Interviewer: A tyrosine sits one residue from the end of our target, a type 1 fimbrial protein from Morganellaceae, offering both an aromatic ring and a hydroxyl. What can a nanobody make of that surface?

The target sequence is: MKDFTIKLIDCPVDTTVAVRFGGTRDASDRDILAIDQVSGGATNVGIALFEKDAVSQIKLYDDSQDVQITGTEINLDYVARYKATDAATPGPANGSAVYSIQYK

The starting nanobody, numbered sequentially along its chain, is: QVQLQESGGGLVQAGGSLRLSCAASGTLDNIIEIGWYRQAPGKEREFVATINVGGRTTYADSVKGRFTISRDNAKNTVYLQMNSLKPEDTAVYYCAVLRLDDTDLEVGRYYWGQGTQVTVSS

Predicted starting complex, target first:
């Protein structure tokens, strides 16, 4: 489990936004990120994304919970967890995502 | 790092059309989205439309069906086609880019243009 924060600077104040995460989908669970396929890498594991509570999953290409931008800078807090999709094997388990802002 | 120049604003009769352009220059890698915002006198700036790096578009409810955002990647230019204009669309229109920081990809920064005036007369 790893906390991460997206910081936005010079924001449009009084705008309501949500975050949508995208990237390569795991072959077995299309709601989570695939890890990079490298020699010696972990198998049968992907990266699931969550709200700050670490319980409410944000599926790939779905919106996160809404956040109102109240200042010119804002922190958007999330959690990444590894998720086994079958009998997982150890090894490097890096992945990447892109995000986009959804305006309401 | 990113410079934005809007153009295409002006005075138009209600029911008319305008096409705004936003030419981007400078450091253009790591851009997540480009969008249009507007601010009418005495009101707060509001979202109008965005297009992300994958081509997905999003519109404010007040402009859906009338405005279309598009891009020309070869020219690093984003357009806003505004049809069926109403006096309520009168505002300064701003182009903005959300770009990831070169040294911390968890930081996004908005870069804003100077704005272009759109005036719709009845």
């Amino acid at each position: 489990m790893k906390d991460f924060t997206i910081k936005l600077i010079d924001c449009p104040v009084d705008t309501t936004v949500a975050v949508r995460f995208g990237g390569t989908r795991d072959a077995s669970d299309r709601d989570i990120l695939a890890i990079d396929q490298v020699s010696g890498g972990a198998t049968n594991v992907g990266i699931a994304l969550f709200e700050k509570d670490a319980v409410s999953q944000i599926k790939l290409y779905d919106d996160s919970q809404d956040v109102q931008i109240t200042g010119t800078e804002i922190n958007l807090d999330y959690v990444a967890r590894y998720k086994a999709t079958d009998a997982a094997t150890p090894g490097p388990a890096n992945g990447s995502a892109v995000y986009s802002i959804q305006y309401k | 790092q990113v410079q934005l120049q809007e153009s295409g604003g002006g005075l138009v009769q209600a029911g008319g059309s305008l096409r705004l352009s936003c030419a981007a220059s400078g450091t253009l890698d790591n851009i997540i989205e480009i969008g249009w915002y507007r601010q009418a006198p005495g009101k707060e700036r509001e979202f109008v439309a965005t297009i992300n790096v994958g081509g997905r578009t999003t519109y404010a409810d007040s402009v859906k069906g009338r405005f279309t955002i598009s891009r020309d990647n070869a020219k690093n230019t984003v357009y806003l086609q505004m049809n069926s204009l109403k006096p309520e669309d009168t505002a300064v229109y701003y182009c903005a880019v959300l770009r990831l920081d070169d040294t911390d990809l968890e930081v996004g920064r908005y870069y804003w243009g100077q704005g272009t005036q759109v005036t719709v007369s009845s």

Designer: Every structure and every shift in binding here comes from computation, not measurement. The starting nanobody, our running best for now, has no reliable placement on the target.

Interviewer: What happens with Ile32→Val in CDR1, plus Glu106→Tyr and Arg109→Tyr in CDR3?

Designer: The candidate ranks lower. Two charged side chains become aromatic and a hydrophobic one shrinks, but the pose stays uncertain, so contacts cannot explain the drop.

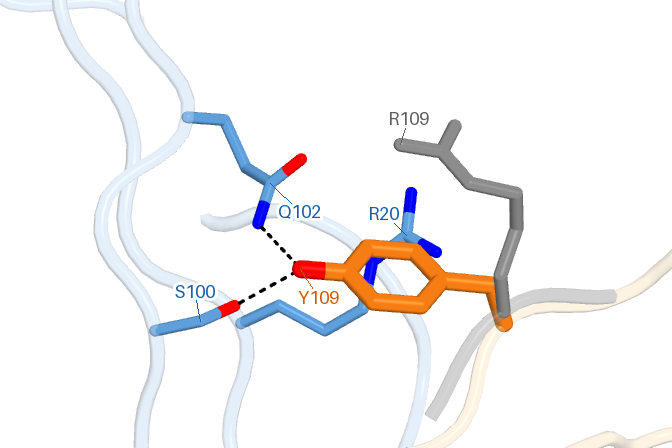
Arg109→Tyr near target Arg20, Ser100 and Gln102, with the old binder overlaid on the new pose, the old side chain gray, the new orange and the target residues blue. The close-ups each come from a single predicted structure, whose polar contacts are dashed; only those that persist from model to model count as bonds in the text.

Interviewer: And Thr50→Ile in CDR2, with Leu98→Tyr, Val107→Tyr and Arg109→Lys in CDR3?

Designer: Predicted affinity falls below the start's. CDR2 loses a hydroxyl and CDR3 gains two bulky rings, without settling the binder anywhere.

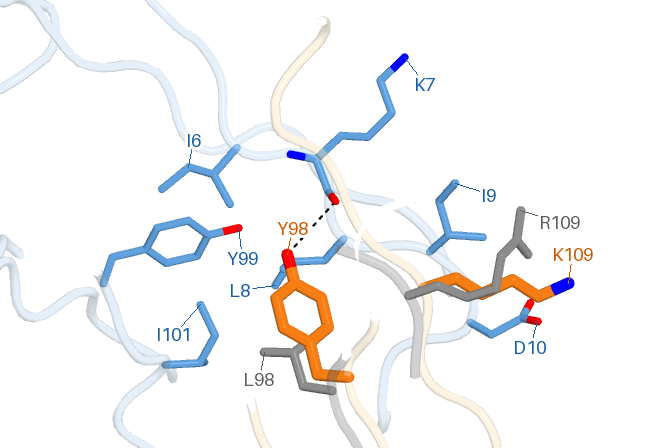
Leu98→Tyr and Arg109→Lys near target Leu8, Ile9 and Asp10.

Interviewer: What about Thr50→Ile with Leu98→Ser, Glu106→Asn and Tyr110→Phe?

Designer: That is a poorer predicted binder. CDR3 gives up a hydrophobic side chain, a negative charge and a ring hydroxyl, and its position remains unresolved.

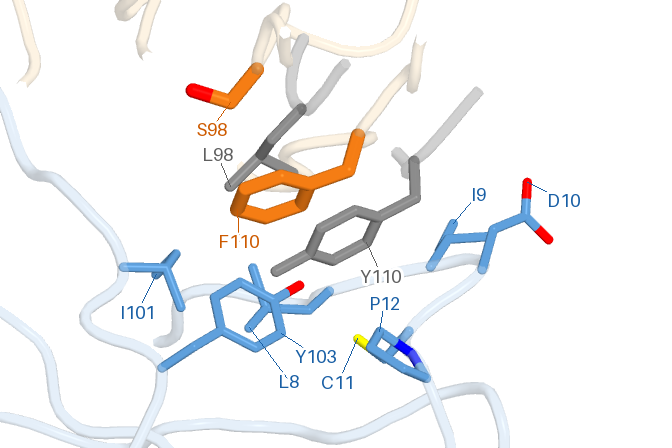
Tyr110→Phe and Leu98→Ser near target Leu8, Pro12 and Tyr103.

Interviewer: How do Ile32→Tyr, Thr50→Trp, Leu100→Ile and Tyr110→Val fare?

Designer: The predicted effect is negative. Aromatic bulk enters CDR1 and CDR2 and leaves CDR3, with no dependable interface to interpret.

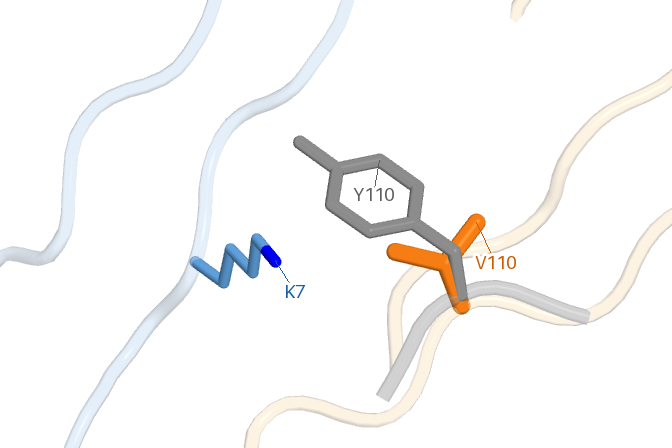
Tyr110→Val near target Lys7, with the old binder overlaid on the new pose.

Interviewer: Take Glu33→Ser in CDR1, with Thr50→Val, Glu106→Lys and Tyr110→Arg.

Designer: The modelled interaction gets weaker. The loops become considerably more positive, yet find no convincing placement.

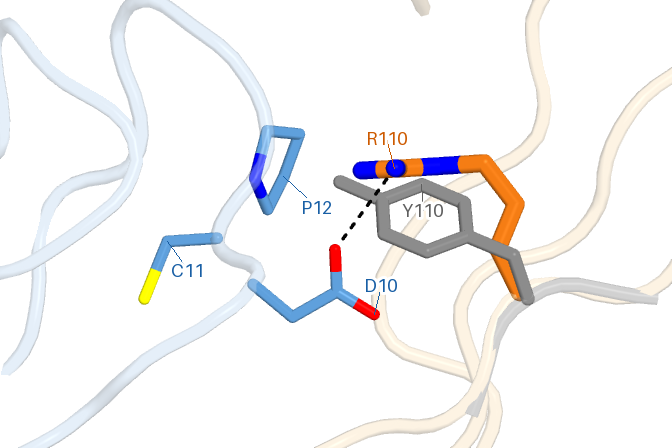
Tyr110→Arg near target Asp10, Cys11 and Pro12, with the binders overlaid in the new pose.

Interviewer: And Thr58→Asn in CDR2, with Leu98→Phe, Glu106→Ser and Val107→Gln?

Designer: This ranks below the start. CDR3 acquires a ring and two neutral polar side chains, but the docking is too doubtful to say which matters.

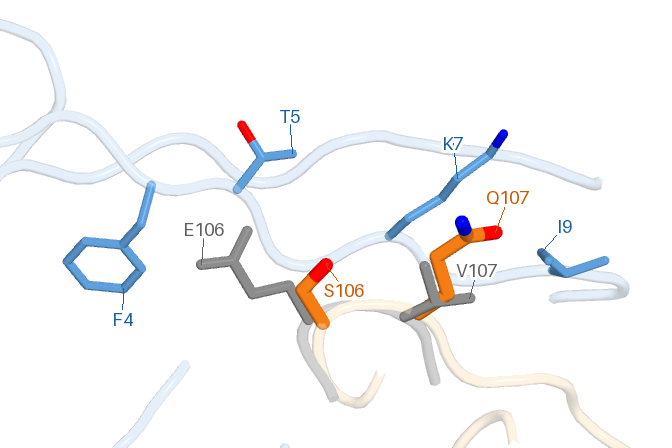
Glu106→Ser and Val107→Gln near target Phe4, Thr5, Lys7 and Ile9.

Interviewer: What of Leu98→Lys, Leu100→Phe and Val107→Leu, all in CDR3?

Designer: Predicted affinity drops. The loop gains a charge and larger hydrophobic groups, still without a trustworthy pose.

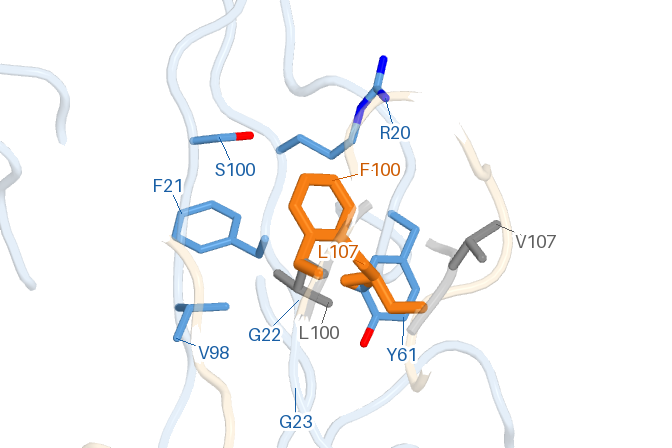
Leu100→Phe and Val107→Leu near target Arg20, Phe21 and Tyr61, with the binders overlaid in the new pose.

Interviewer: And Leu98→Arg alone?

Designer: It is a poorer predicted binder. Here the cost belongs to one exchange, a hydrophobic side chain for a long, charged one, though no reliable contacts show why.

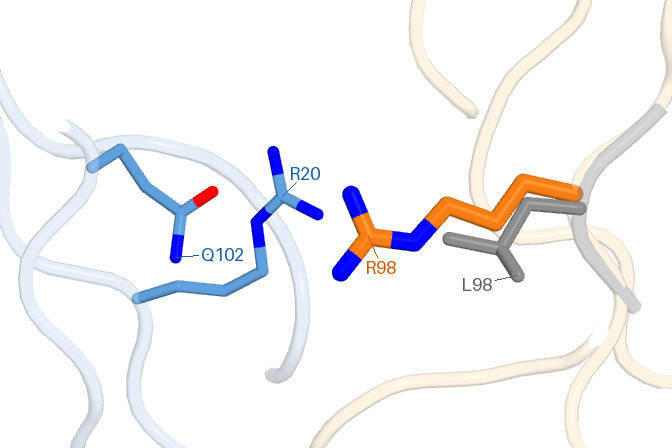
Leu98→Arg near target Arg20 and Gln102, with the binders overlaid in the new pose.

Interviewer: How about Thr58→Arg, Leu105→Val, Glu106→Trp and Tyr110→Lys?

Designer: The candidate ranks lower, so the start remains the running best. Adding positive charge and relocating aromatic bulk within CDR3 leaves the placement undetermined.

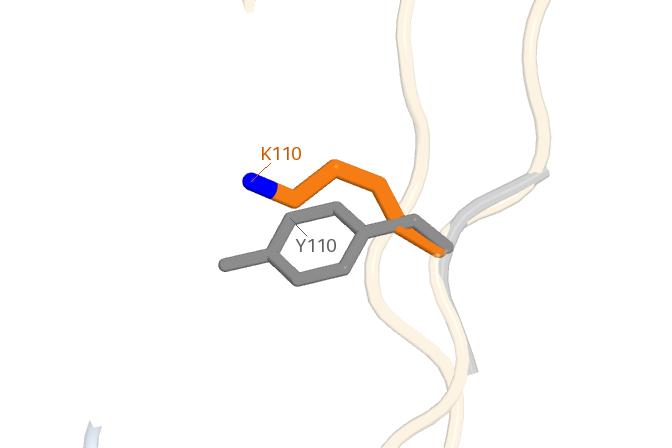
Tyr110→Lys, with the binders overlaid in the new pose and no target residue near enough to draw.

Interviewer: And Glu106→Leu alone?

Designer: Predicted affinity rises sharply, making this the running best. With glutamate there is no dependable pose. Now the binder's Leu106 rests against target Phe4 and Ile6, and its backbone hydrogen-bonds to that of target Lys7. Leucine probably suits this hydrophobic patch, where burying a carboxylate would be costly, and so helps CDR3 pair with the target strand.

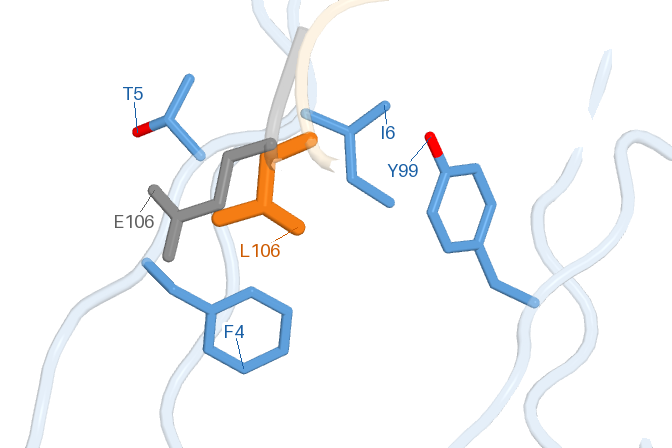
Glu106→Leu near target Phe4, Ile6 and Tyr99.

Interviewer: With Leu106 carried forward, what does Gly108→Ala in CDR3 do?

Designer: The modelled interaction weakens. Alanine keeps glycine's backbone hydrogen bonds with target Lys7 and Ile9, and the binder's Val107 even gains packing against that isoleucine. These contacts don't account for the loss.

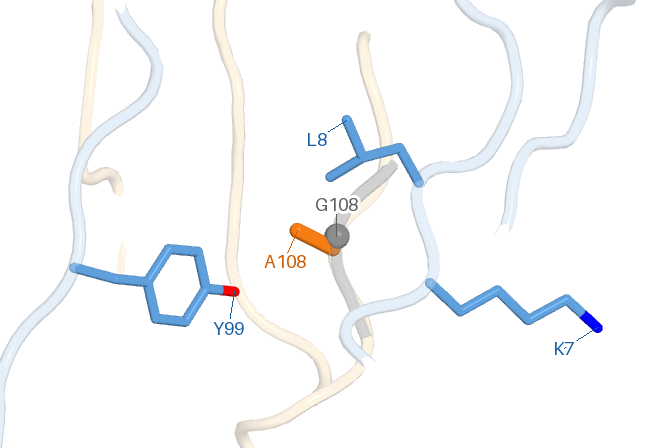
Gly108→Ala near target Lys7, Leu8 and Tyr99.

Interviewer: What about Leu106→Trp?

Designer: It ranks lower, so leucine stays. Tryptophan still covers target Phe4 and Ile6, keeps the backbone bond to Lys7, and also reaches target Tyr99. The large ring may fit less comfortably, despite touching more of the target.

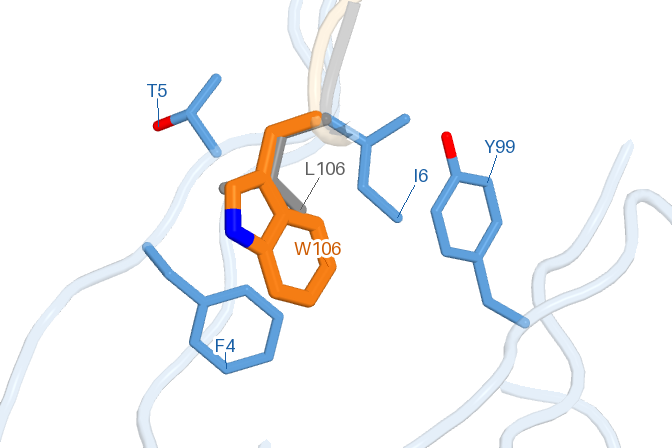
Leu106→Trp near target Phe4, Ile6 and Tyr99.

Interviewer: And Leu98→Asp?

Designer: Predicted affinity falls steeply. In the running best, Leu98 lies against target Leu8; with aspartate, the binder no longer has a reliable placement. A short, charged side chain is probably a poor neighbour for that hydrophobic surface.

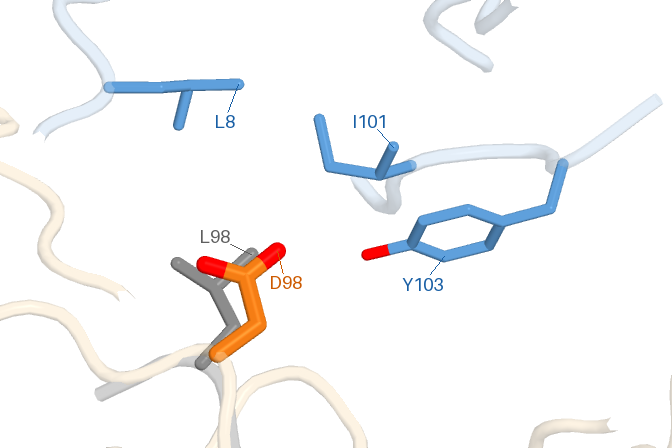
Leu98→Asp near target Leu8, Ile101 and Tyr103, with the variant overlaid on the earlier pose.

Interviewer: What comes of Glu33→Asp in CDR1, with Asn52→Lys and Thr58→Asn in CDR2?

Designer: This is a better predicted binder, and all three substitutions join the running best. The binder's Glu33 hydrogen-bonds to the backbone of target Ile101; the shorter Asp33 bonds to target Tyr103 instead, while still lying against it. Where the binder's Asn52 only grazes target Ser100, the longer Lys52 packs there and takes over bonding to the Ile101 backbone.

At binder position 58, threonine's faint contact with target Tyr103 becomes a hydrogen bond from asparagine to its backbone. The binder's framework Phe47 also meets target Lys104. The polar groups seem better matched to this terminal strand, but no single substitution can take the credit.

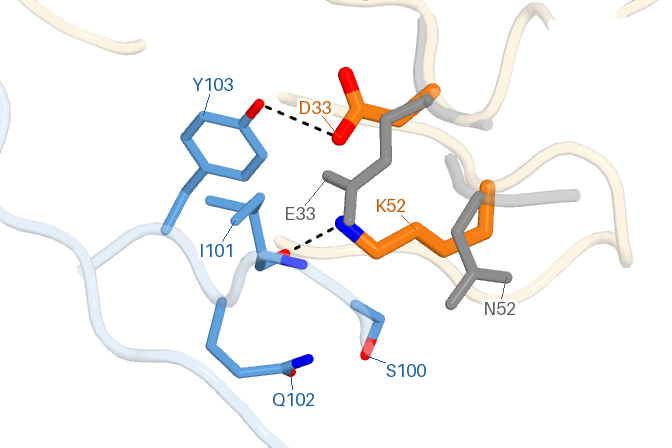
Glu33→Asp and Asn52→Lys near target Ser100, Ile101 and Tyr103.

Interviewer: How about Asp29→Ser in CDR1, Gly54→Asp in CDR2, and Leu100→Ala and Gly108→Ala in CDR3?

Designer: The predicted effect is positive, and all four are carried forward. Binder positions 29 and 54 make no lasting target contact before or after, position 100 still just brushes target Tyr99, and position 108 keeps its backbone pairing.

The differences appear elsewhere: the binder's Ile32 now packs against target Tyr99 and its Asn58 against target Tyr103, while its Leu98 loses contact with target Leu8. The loops may be settling differently. Since Gly108→Ala ranks lower alone, either its effect depends on context or the other substitutions outweigh it.

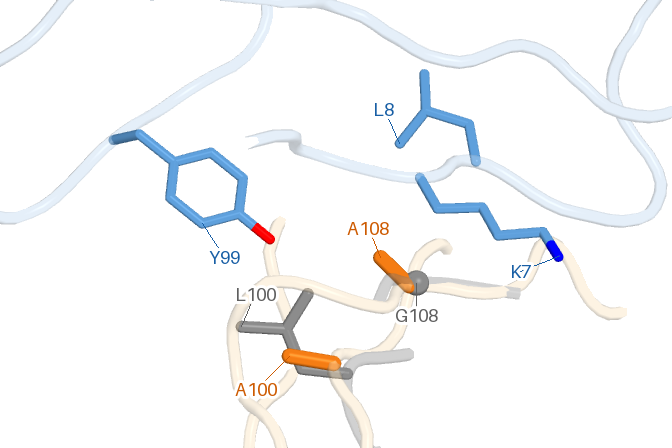
Gly108→Ala and Leu100→Ala near target Lys7, Leu8 and Tyr99.

Interviewer: What does Val107→Tyr do?

Designer: Predicted affinity is essentially unchanged, and the running best stands. Tyrosine lies against target Lys7 and Ile9, which valine only skims, but the binder's Tyr110 loses its packing with target Tyr103. The gain and loss may cancel.

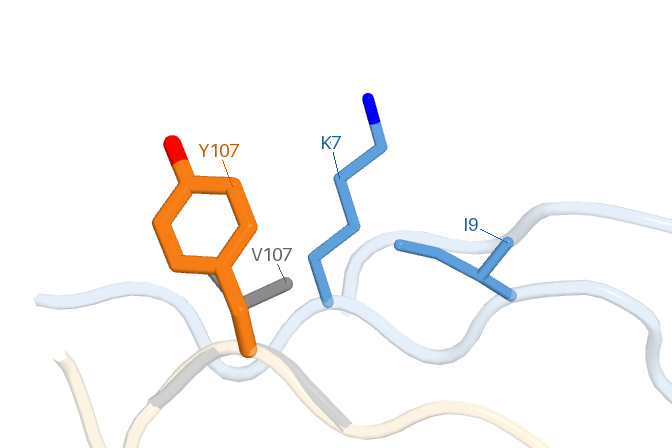
Val107→Tyr near target Lys7 and Ile9.

Interviewer: And Lys52→Asp and Arg56→Ser in CDR2, with Leu105→Pro and Leu106→Phe in CDR3?

Designer: The candidate ranks about level, so none is kept. The binder's Asp52 loses lysine's bond to target Ile101 and hardly reaches target Ser100. Its Ser56 makes no steady contact, but removes a positive charge close to target Arg20.

In CDR3, Pro105 preserves the hydrogen bond from its backbone to target Tyr99, while Phe106 keeps the contacts with target Phe4 and Lys7 but loses Ile6. Relief of charge repulsion could offset the lost contacts, though the effects cannot be separated.

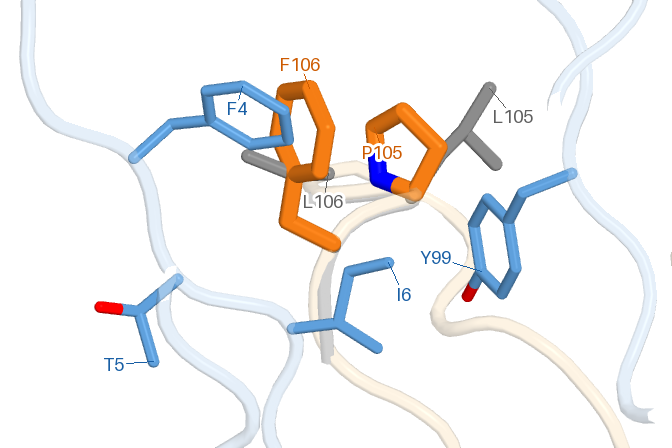
Leu106→Phe and Leu105→Pro near target Phe4, Ile6 and Tyr99.

Interviewer: Which design comes out best overall?

Designer: The one carrying Asp29→Ser, Glu33→Asp, Asn52→Lys, Gly54→Asp, Thr58→Asn, Leu100→Ala, Glu106→Leu and Gly108→Ala. It ranks far above the start, with a confidently predicted interface.

Its sequence is: QVQLQESGGGLVQAGGSLRLSCAASGTLSNIIDIGWYRQAPGKEREFVATIKVDGRTNYADSVKGRFTISRDNAKNTVYLQMNSLKPEDTAVYYCAVLRADDTDLLVARYYWGQGTQVTVSS

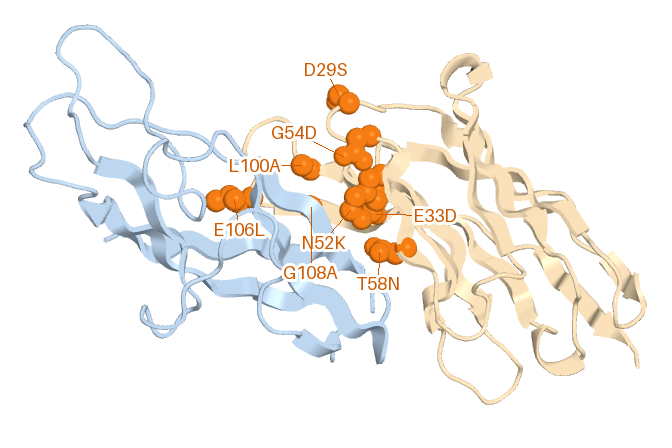
The whole final complex, with the target pale blue, the binder pale orange and side chains that differ from the start as orange spheres.

Interviewer: So what does this target want from a binder?

Designer: The predictions favor a CDR3 that pairs backbone to backbone with target Lys7 and Ile9, through binder positions 106, 108 and 110. The clearest preference is for a medium-sized hydrophobic side chain at 106, with leucine covering target Phe4 and Ile6.

Further along, the binder's Arg109 forms a salt bridge with target Asp10, and its Tyr110 nestles among target Leu8, Asp10, Cys11, Pro12 and Tyr103, hydrogen-bonding to the last. Both look worth keeping, though neither is ever substituted alone. The framework's aromatic Tyr37 and Trp112 add packing against target Pro12.

Around target Ile101 and Tyr103, the predictions favor hydrogen-bonding side chains of suitable reach, supplied as a group by the binder's Asp33, Lys52 and Asn58. They argue against glutamate or tryptophan at binder position 106 and charge at 98, and they give no reward for extra aromatic bulk at 107, even though it touches more of the target.